The target was the divalent-cation tolerance protein CutA from Rosistilla. Its binding site for the nanobody (VHH) examined here comprised the faces of two helices, the loop following one of them, and neighbouring strands. All structures and outcomes described below were computed, and none was measured in the laboratory.

The CutA sequence was: MEGFLQITTTTASEAEATAIAARLIELRYAACVQVEGPIASHYRWDGSVHCEPEFRLSIKTVGSRLADVERLIEELHSYQQPEIIAVPIVAGAAGYLDWITEQTR

The starting nanobody sequence was: EVQLVESGGGVVQPGGSLRLSCAASGFTLSDYNMSWVRQAPGKGPEWVSSINRKSGGTLYADSVKGRFTISRDNSKNTLYLQMNSLRPEDTALYYCAKERGKPGAYSYSSQGTLVTVSS

This is the structural model for those sequences.
């Protein structure tokens, strides 16, 4: 996949989100990871409706790193089936996008 | 019946070591991502460490990285936390937790094992 992506995942704690973010940056799989929360997650699971606090990671990277990011999250995340969703960054300031490319090499 | 039973807590001086155990019954421990969570007096739960079912990959909170090691022994259906270089701020009730497939809830025992780090 070419271009630029924002990838989202969530964790149950800020500490776990921070730890995953640090690994993504250290390995150059992402240029920037923003951690925000707590957010309220409403979902149905195993026949019941839940509302739980979570922490969201917003991951800025290039399309060629998508598989690396997915693999790292699946290898490290405490959830059995973590949220991993990618959306294309359709446009951005050229200097910022160049920086994403440089940091993910 | 799914059960998680923690043991190995105690009173230790700063700089000491403890090894916590979490014996699982009613499920195969290696089929699940497992975590250690702690709760200090008067504070909320704090995630400490996780081990991934597929890769065996480990992840640690910054406050314990380099001092604590999560591991598992599948033949004994037991999760471990080796705690070295203990500090007074590590004083807490420690639980092991079985992760579910969706966000939000830990599944863990009501008991935990108490670790007290003091002179």
């Amino acid at each position: 996949m070419e271009g630029f992506l924002q990838i989202t995942t969530t964790t149950a704690s800020e500490a776990e989100a921070t730890a995953i973010a640090a690994r993504l940056i250290e390995l150059r799989y992402a240029a920037c990871v923003q951690v925000e929360g707590p957010i309220a997650s409403h979902y149905r699971w195993d026949g019941s409706v839940h509302c739980e606090p979570e922490f969201r990671l917003s991951i800025k990277t290039v399309g060629s790193r998508l598989a690396d990011v997915e693999r790292l999250i699946e290898e490290l995340h405490s959830y059995q089936q973590p949220e991993i969703i990618a959306v294309p960054i359709v446009a951005g300031a050229a200097g910022y996008l160049d920086w994403i490319t440089e940091q993910t090499r | 019946e799914v059960q998680l039973v923690e043991s190995g807590g105690g009173v230790v001086q700063p700089g000491g070591s403890l090894r916590l155990s979490c014996a699982a019954s009613g499920f195969t421990l290696s089929d699940y991502n497992m975590s250690w969570v702690r709760q200090a007096p008067g504070k909320g739960p704090e995630w400490v460490s996780s081990i991934n079912r597929k890769s065996g990959g480990t992840l640690y909170a910054d406050s314990v990285k380099g001092r604590f090691t999560i591991s598992r022994d599948n033949s004994k259906n037991t999760l471990y936390l080796q705690m070295n270089s203990l500090r007074p701020e590590d004083t807490a009730l420690y639980y092991c937790a079985k992760e579910r497939g969706k966000p939000g809830a830990y599944s863990y025992s009501s008991q935990g094992t108490l670790v007290t780090v003091s002179s």

Residues are numbered sequentially along each chain, not by an antibody scheme. In the starting model, binder Asn33, Asn52 and Ser55, in the first two complementarity-determining regions (CDRs), hydrogen-bonded to the CutA backbone between Glu74 and Tyr79. Binder Trp47 and Leu59 lay against the helices, while CDR3 reached towards target Tyr43 and Trp45.

## Variant 1

The substitutions S55Y/L59Y/Y106V replaced a serine hydrogen-bonded to the backbone of target Glu75, a leucine resting on target Ala19, Ile20 and Leu76, and a tyrosine contacting target Ala12. Computed binding went down sharply, and the starting design remained the current lead. The nanobody could not be placed reliably on CutA. The two new tyrosines may have crowded the helices, although neither was tested alone.

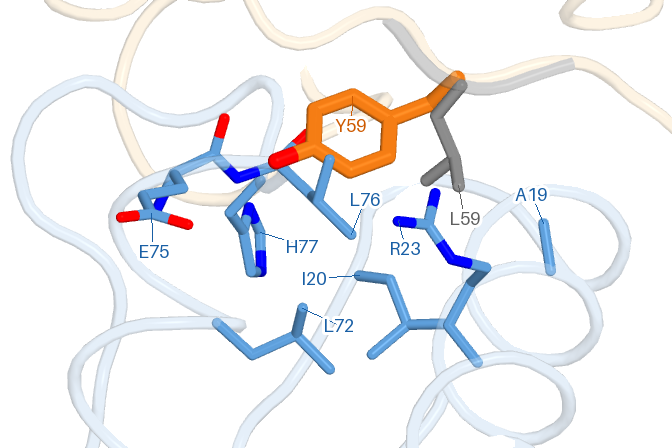
L59Y is overlaid on the earlier pose (old side chain gray, new orange), with target residues including Ala19, Ile20 and Leu76 in blue. The close-ups each come from a single predicted structure, whose polar contacts are dashed; the text follows the consensus of the predictions, so the two can differ.

## Variant 2

R53Y/P103R/Y106F altered CDR2 and CDR3. Binder Arg53 had hydrogen-bonded to target Gln80, and Tyr106 had contacted target Ala12. Pro103 had sat against target Tyr43, Glu54 and Tyr79, with a backbone hydrogen bond to Tyr43.

Predicted binding was improved, and this variant became the current lead. Arg103 lay against Tyr43 and formed a salt bridge with Glu54, while Tyr53 stayed against Gln80. The new charge pair plausibly outweighed the loss of steady contact at position 106 and of hydrogen bonds from binder positions 31, 53 and 103, but its contribution was not isolated.

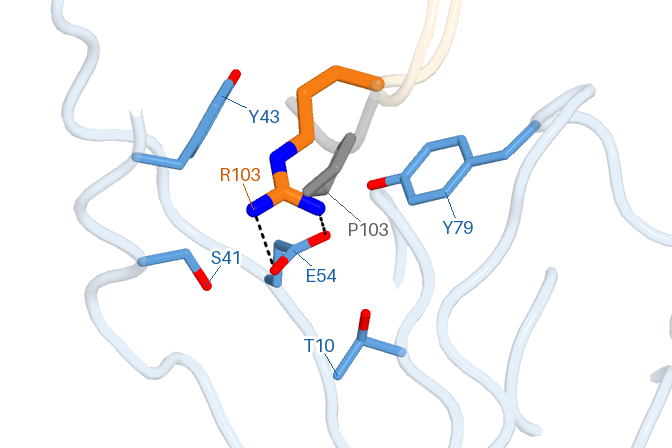
P103R is shown with target Tyr43, Glu54 and Tyr79.

## Variant 3

In Y32K/S35P/R103W, tryptophan replaced the arginine paired with target Glu54, while binder Tyr32 and Ser35 had only grazed target Gln80 and Ser78, respectively. The combination was predicted to destabilize the complex severely, and no dependable binding geometry emerged. Tryptophan cannot form the salt bridge, and proline may have distorted the strand following CDR1.

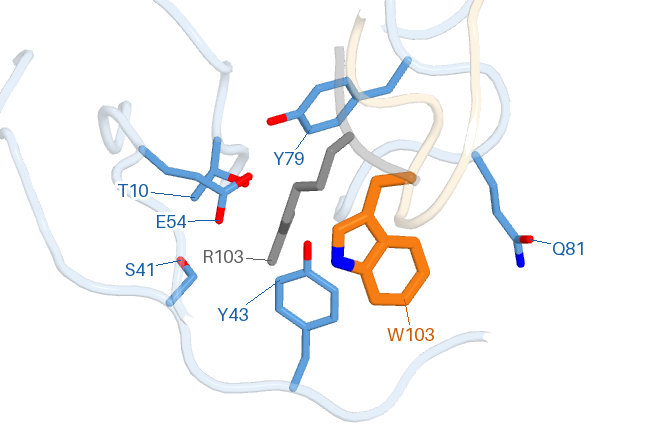
R103W is shown beside target Tyr43, Glu54 and Tyr79.

## Variant 4

N33D/T58R/R103K changed binder Asn33, which hydrogen-bonded to the backbone of target His77, Ser78 and Tyr79, together with Thr58, marginally touching target Arg23 and Leu76, and the salt-bridging Arg103. Predicted binding was greatly reduced, leaving the complex poorly defined. Since lysine preserves the positive charge, aspartate seemed a likelier cause: unlike asparagine, its side chain cannot donate hydrogen bonds to backbone carbonyls.

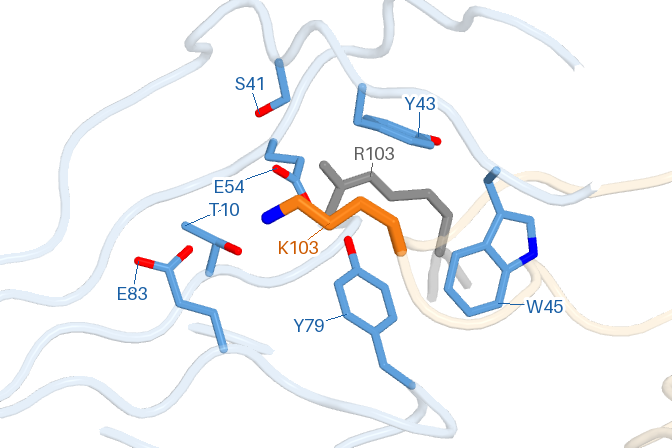
R103K is drawn with target Tyr43, Trp45 and Glu54.

## Variant 5

Two serines were enlarged in S50T/S55N. Binder Ser50 had lightly touched target Leu76 and Ser78, and Ser55 had bonded to the backbone of target Glu75. Computed binding went down. Thr50 settled against Ser78, but Asn55 lost the hydrogen bond and scarcely met Glu75, suggesting that the added packing did not repay the loss of a well-placed hydroxyl.

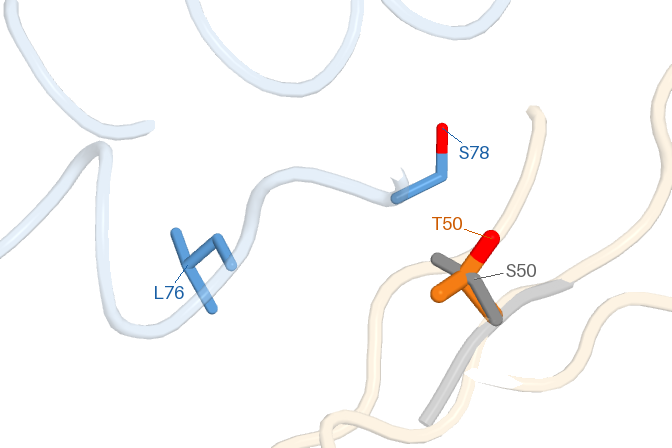
S50T is shown with target Leu76 and Ser78.

## Variant 6

E99D/R103S/F106W was confined to CDR3, where Glu99 lay against target Tyr79 and Gln80, Arg103 paired with target Glu54, and Phe106 had no consistent partner. A large fall in computed binding followed, with no trustworthy placement of the nanobody. The shorter side chains at positions 99 and 103 may have been unable to reach the target.

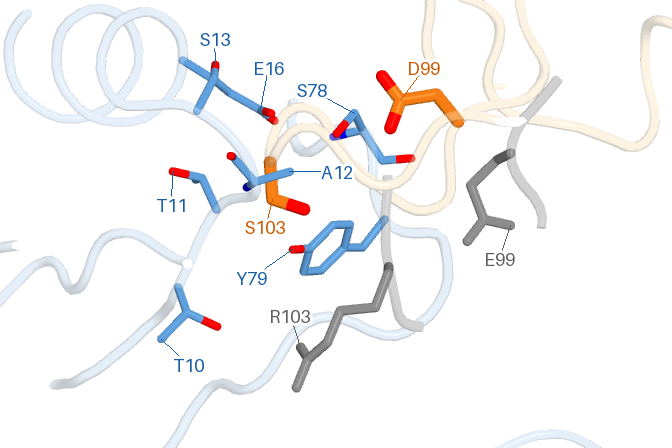
R103S and E99D are overlaid on the earlier pose near target Thr10, Ser78 and Tyr79.

## Variant 7

S50H/T58V/R103Y exchanged the partner of target Glu54 and two binder residues with slight contacts around target Leu76. These substitutions were predicted to destabilize the complex strongly. His50 contacted target Glu16 and Leu76 through Ser78, bonding to the Leu76 backbone, and binder Asp31 and Asn52 gained hydrogen bonds; Val58 remained peripheral. However, Tyr103 rested on target Tyr43 without a salt bridge, and binder Asn33 lost its hold on target Gln80. Those losses apparently mattered more than the gains.

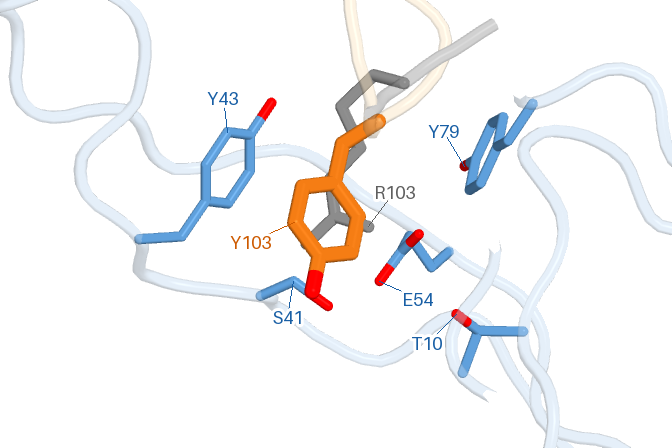
R103Y appears with target Tyr43, Glu54 and Tyr79.

## Variant 8

N33T/T58E/E99Q replaced the asparagine bonded to the target loop, the peripheral Thr58, and the glutamate lying against target Tyr79 and Gln80. Predicted binding was reduced. Gln99 kept its packing and bonded to the backbone of target Ser78, further hydrogen bonds appeared elsewhere, and Glu58 stayed marginal. Thr33, though, engaged only Ser78, so the shorter, branched side chain was probably a poor substitute for an amide spanning the loop.

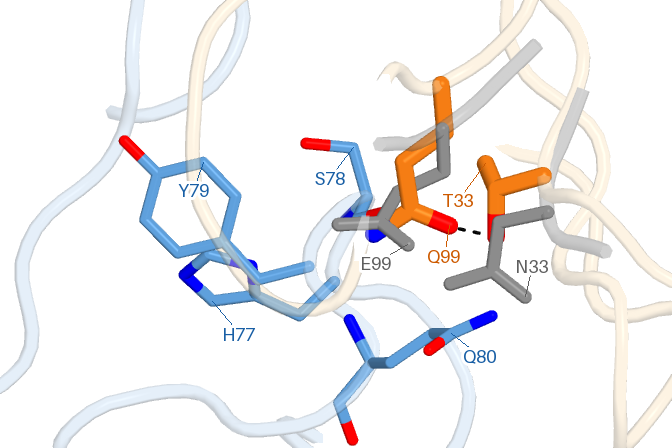
N33T and E99Q are shown with target His77, Ser78, Tyr79 and Gln80.

## Variant 9

Y53W/L59T enlarged the ring resting on target Gln80 and shortened the side chain covering target Ala19, Ile20 and Leu76. Computed binding dropped steeply, and the modelled arrangement was too uncertain for contacts to be assigned. Threonine may have covered the hydrophobic patch poorly, or the indole may have been too bulky.

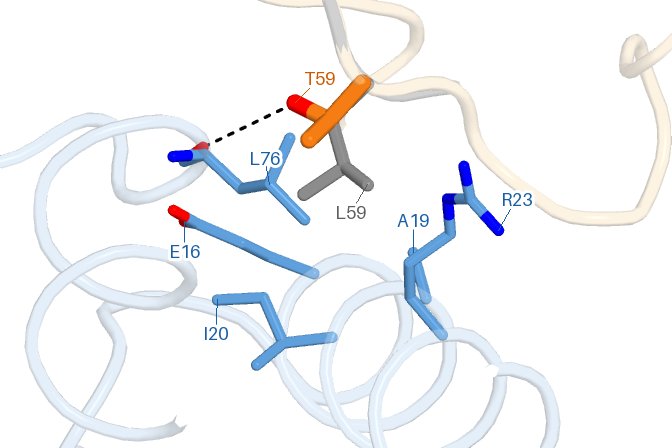
L59T is shown near target Ala19, Ile20 and Leu76.

## Variant 10

G57A/L59Y/G101A changed the same leucine and two binder glycines, Gly57 skimming target Glu75 and Leu76, and Gly101 skimming target Trp45 and Tyr79. Predicted binding was much reduced, with no reliable bound orientation. As in variant 1, tyrosine may have been too large for the patch, although the alanines could also have restricted backbone conformations available to glycine.

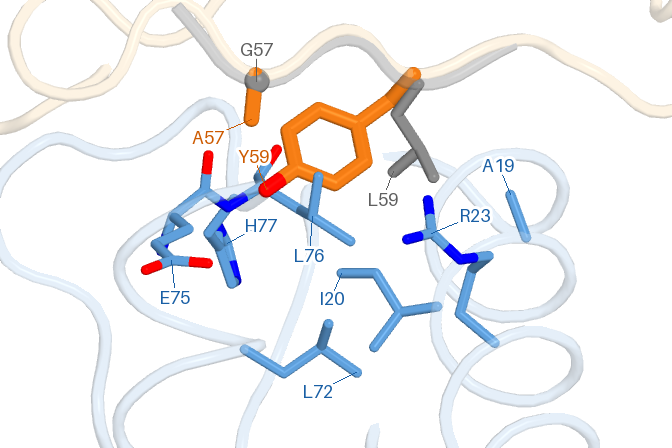
L59Y and G57A are overlaid on the earlier pose beside target Ala19, Ile20, Glu75 and Leu76.

## Variant 11

In Y32H/S35H/S55K, histidines replaced two residues in faint contact with target Gln80 and Ser78, and lysine replaced the serine bonded to target Glu75. Computed binding went far down, and no credible complex was obtained. Any attraction between lysine and Glu75 was seemingly insufficient; removal of the hydroxyl or crowding at binder position 35 may have dominated.

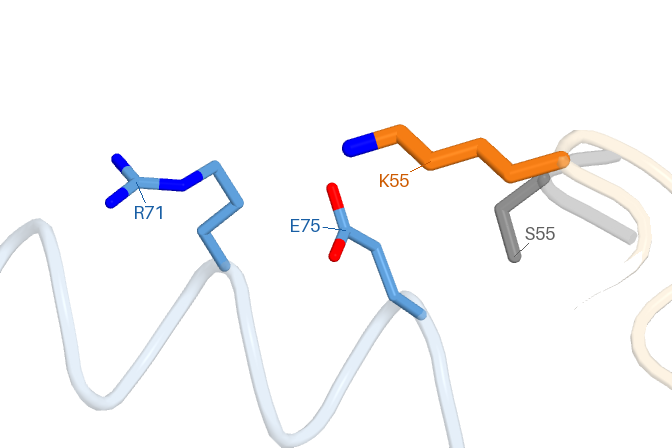
S55K is overlaid on the earlier pose with target Arg71 and Glu75.

## Variant 12

N52H/G104V affected binder Asn52, hydrogen-bonded to the backbone of target Glu74 and Glu75, and Gly104, which just reached target Tyr79. The pair was predicted to destabilize the complex greatly, and the nanobody's position was unresolved. Histidine may not have reproduced the amide's bonding geometry, while valine could have strained CDR3.

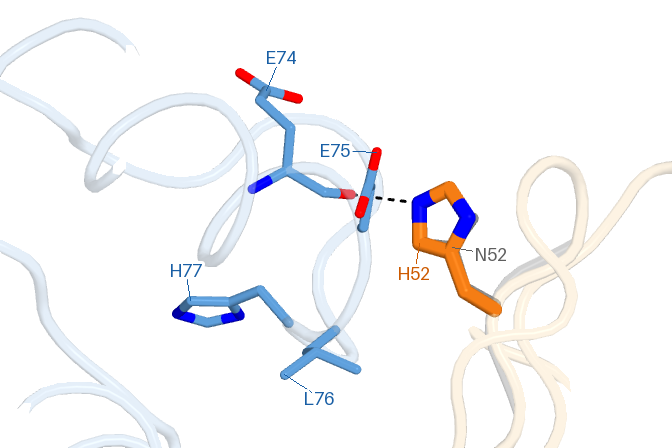
N52H is drawn with target Glu74, Glu75, Leu76 and His77.

## Variant 13

Y32H/S50F/Y53F altered two binder tyrosines at target Gln80, Tyr32 touching it lightly and Tyr53 more fully, as well as the serine beside target Leu76 and Ser78. Predicted binding was sharply reduced, and no well-defined interface remained. Because Y53F removed only a hydroxyl, crowding by the much larger Phe50 was the more plausible explanation.

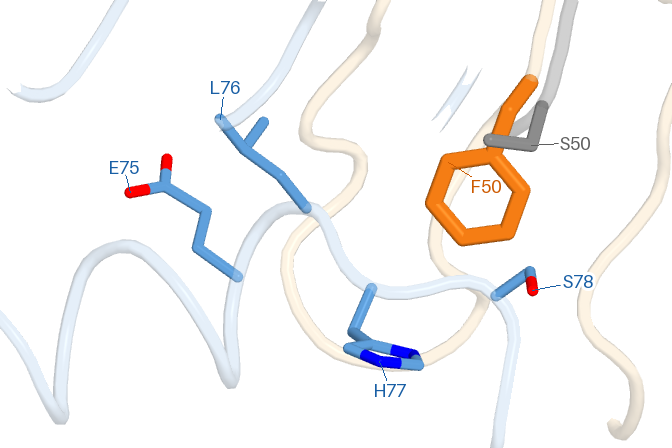
S50F is shown beside target Leu76, His77 and Ser78.

## Variant 14

Y53H/K102G placed a smaller ring at the position contacting target Gln80 and removed a CDR3 side chain that only brushed target Trp45 and Gln81. Computed binding went up, making this the current lead. His53 maintained the contact with Gln80, and Gly102 formed backbone-to-backbone hydrogen bonds with target Gln80 and Gln81. Glycine's flexibility may have eased the approach of the two chains, although the substitutions were not assessed separately.

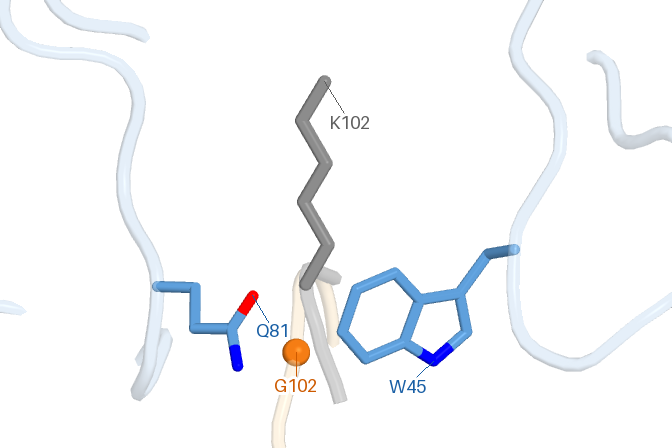
K102G is shown with target Trp45 and Gln81.

## Variant 15

L59I/R103F exchanged the leucine on the helical patch for its isomer, and the arginine paired with target Glu54 for an aromatic residue. Relative to the new lead, predicted binding was reduced. Ile59 retained the leucine's partners, and binder Ser50 gained packing against target Ser78, but Phe103 only grazed target Tyr43 and Tyr79. The Glu54 salt bridge disappeared, as did one between binder Lys65 and target Glu26, which pointed to an electrostatic cost.

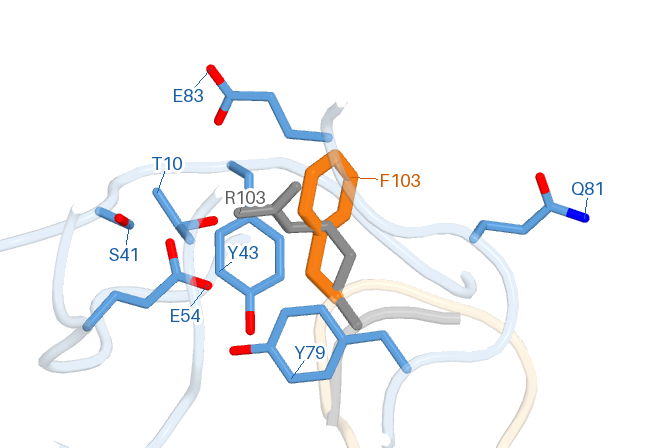
R103F appears beside target Tyr43, Glu54 and Tyr79.

## Variant 16

Y32R/S50T/S55G replaced binder Tyr32 and Ser50, both in slight contact with the target loop, and the serine bonded to target Glu75. Computed binding fell substantially. Arg32 remained marginal, Thr50 pressed against target Ser78, and binder Asn52 and His53 gained hydrogen bonds, but Gly55 made no lasting contact. As in variant 5, loss of the serine's hydrogen bond may have contributed, although the contacts alone did not explain so large a decline.

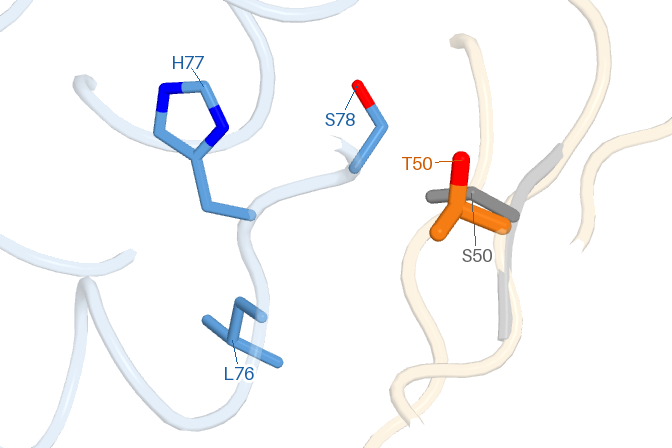
S50T is shown with target Leu76, His77 and Ser78.

## The resulting interface

Variant 14 was the best design overall. It carried R53H/K102G/P103R/Y106F relative to the starting nanobody, and its predicted binding was greatly improved, with a confidently modelled interface.

Its sequence was: EVQLVESGGGVVQPGGSLRLSCAASGFTLSDYNMSWVRQAPGKGPEWVSSINHKSGGTLYADSVKGRFTISRDNSKNTLYLQMNSLRPEDTALYYCAKERGGRGAFSYSSQGTLVTVSS

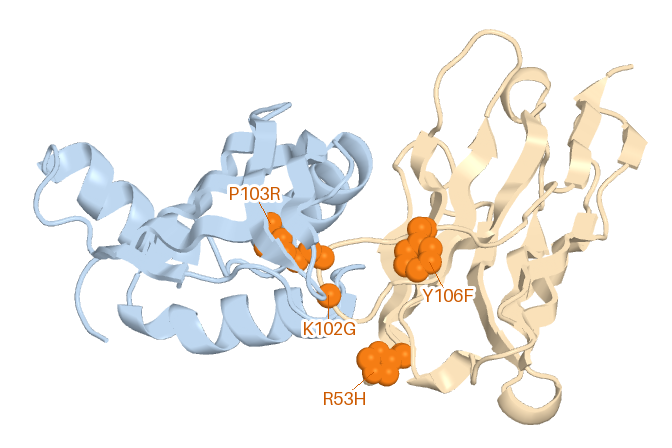
The whole complex is shown with CutA in pale blue, the nanobody in pale orange, and side chains differing from the start as orange spheres.

The predictions favoured a binder that hydrogen-bonded to the CutA backbone from Glu74 to Gln81, using amides at binder positions 33 and 52, a small hydroxyl at 55, and the main chain of Gly102. Hydrophobic binder residues Trp47, which was never varied, and Leu59 covered the helical patch around target Ala19. Binder Glu99 and a compact ring at 53 lay against target Gln80, while positive side chains at 103 and 65 paired with target Glu54 and Glu26.

The predictions disfavoured variants that enlarged binder Ser35 or Ser50, replaced glycines 57, 101 or 104, put tyrosine or threonine at 59, or gave up Asn33, Asn52, Ser55 or Arg103. Because substitutions always came in groups, these preferences remained inferences, but additional contacts were repeatedly insufficient to offset the loss of established backbone hydrogen bonds or salt bridges.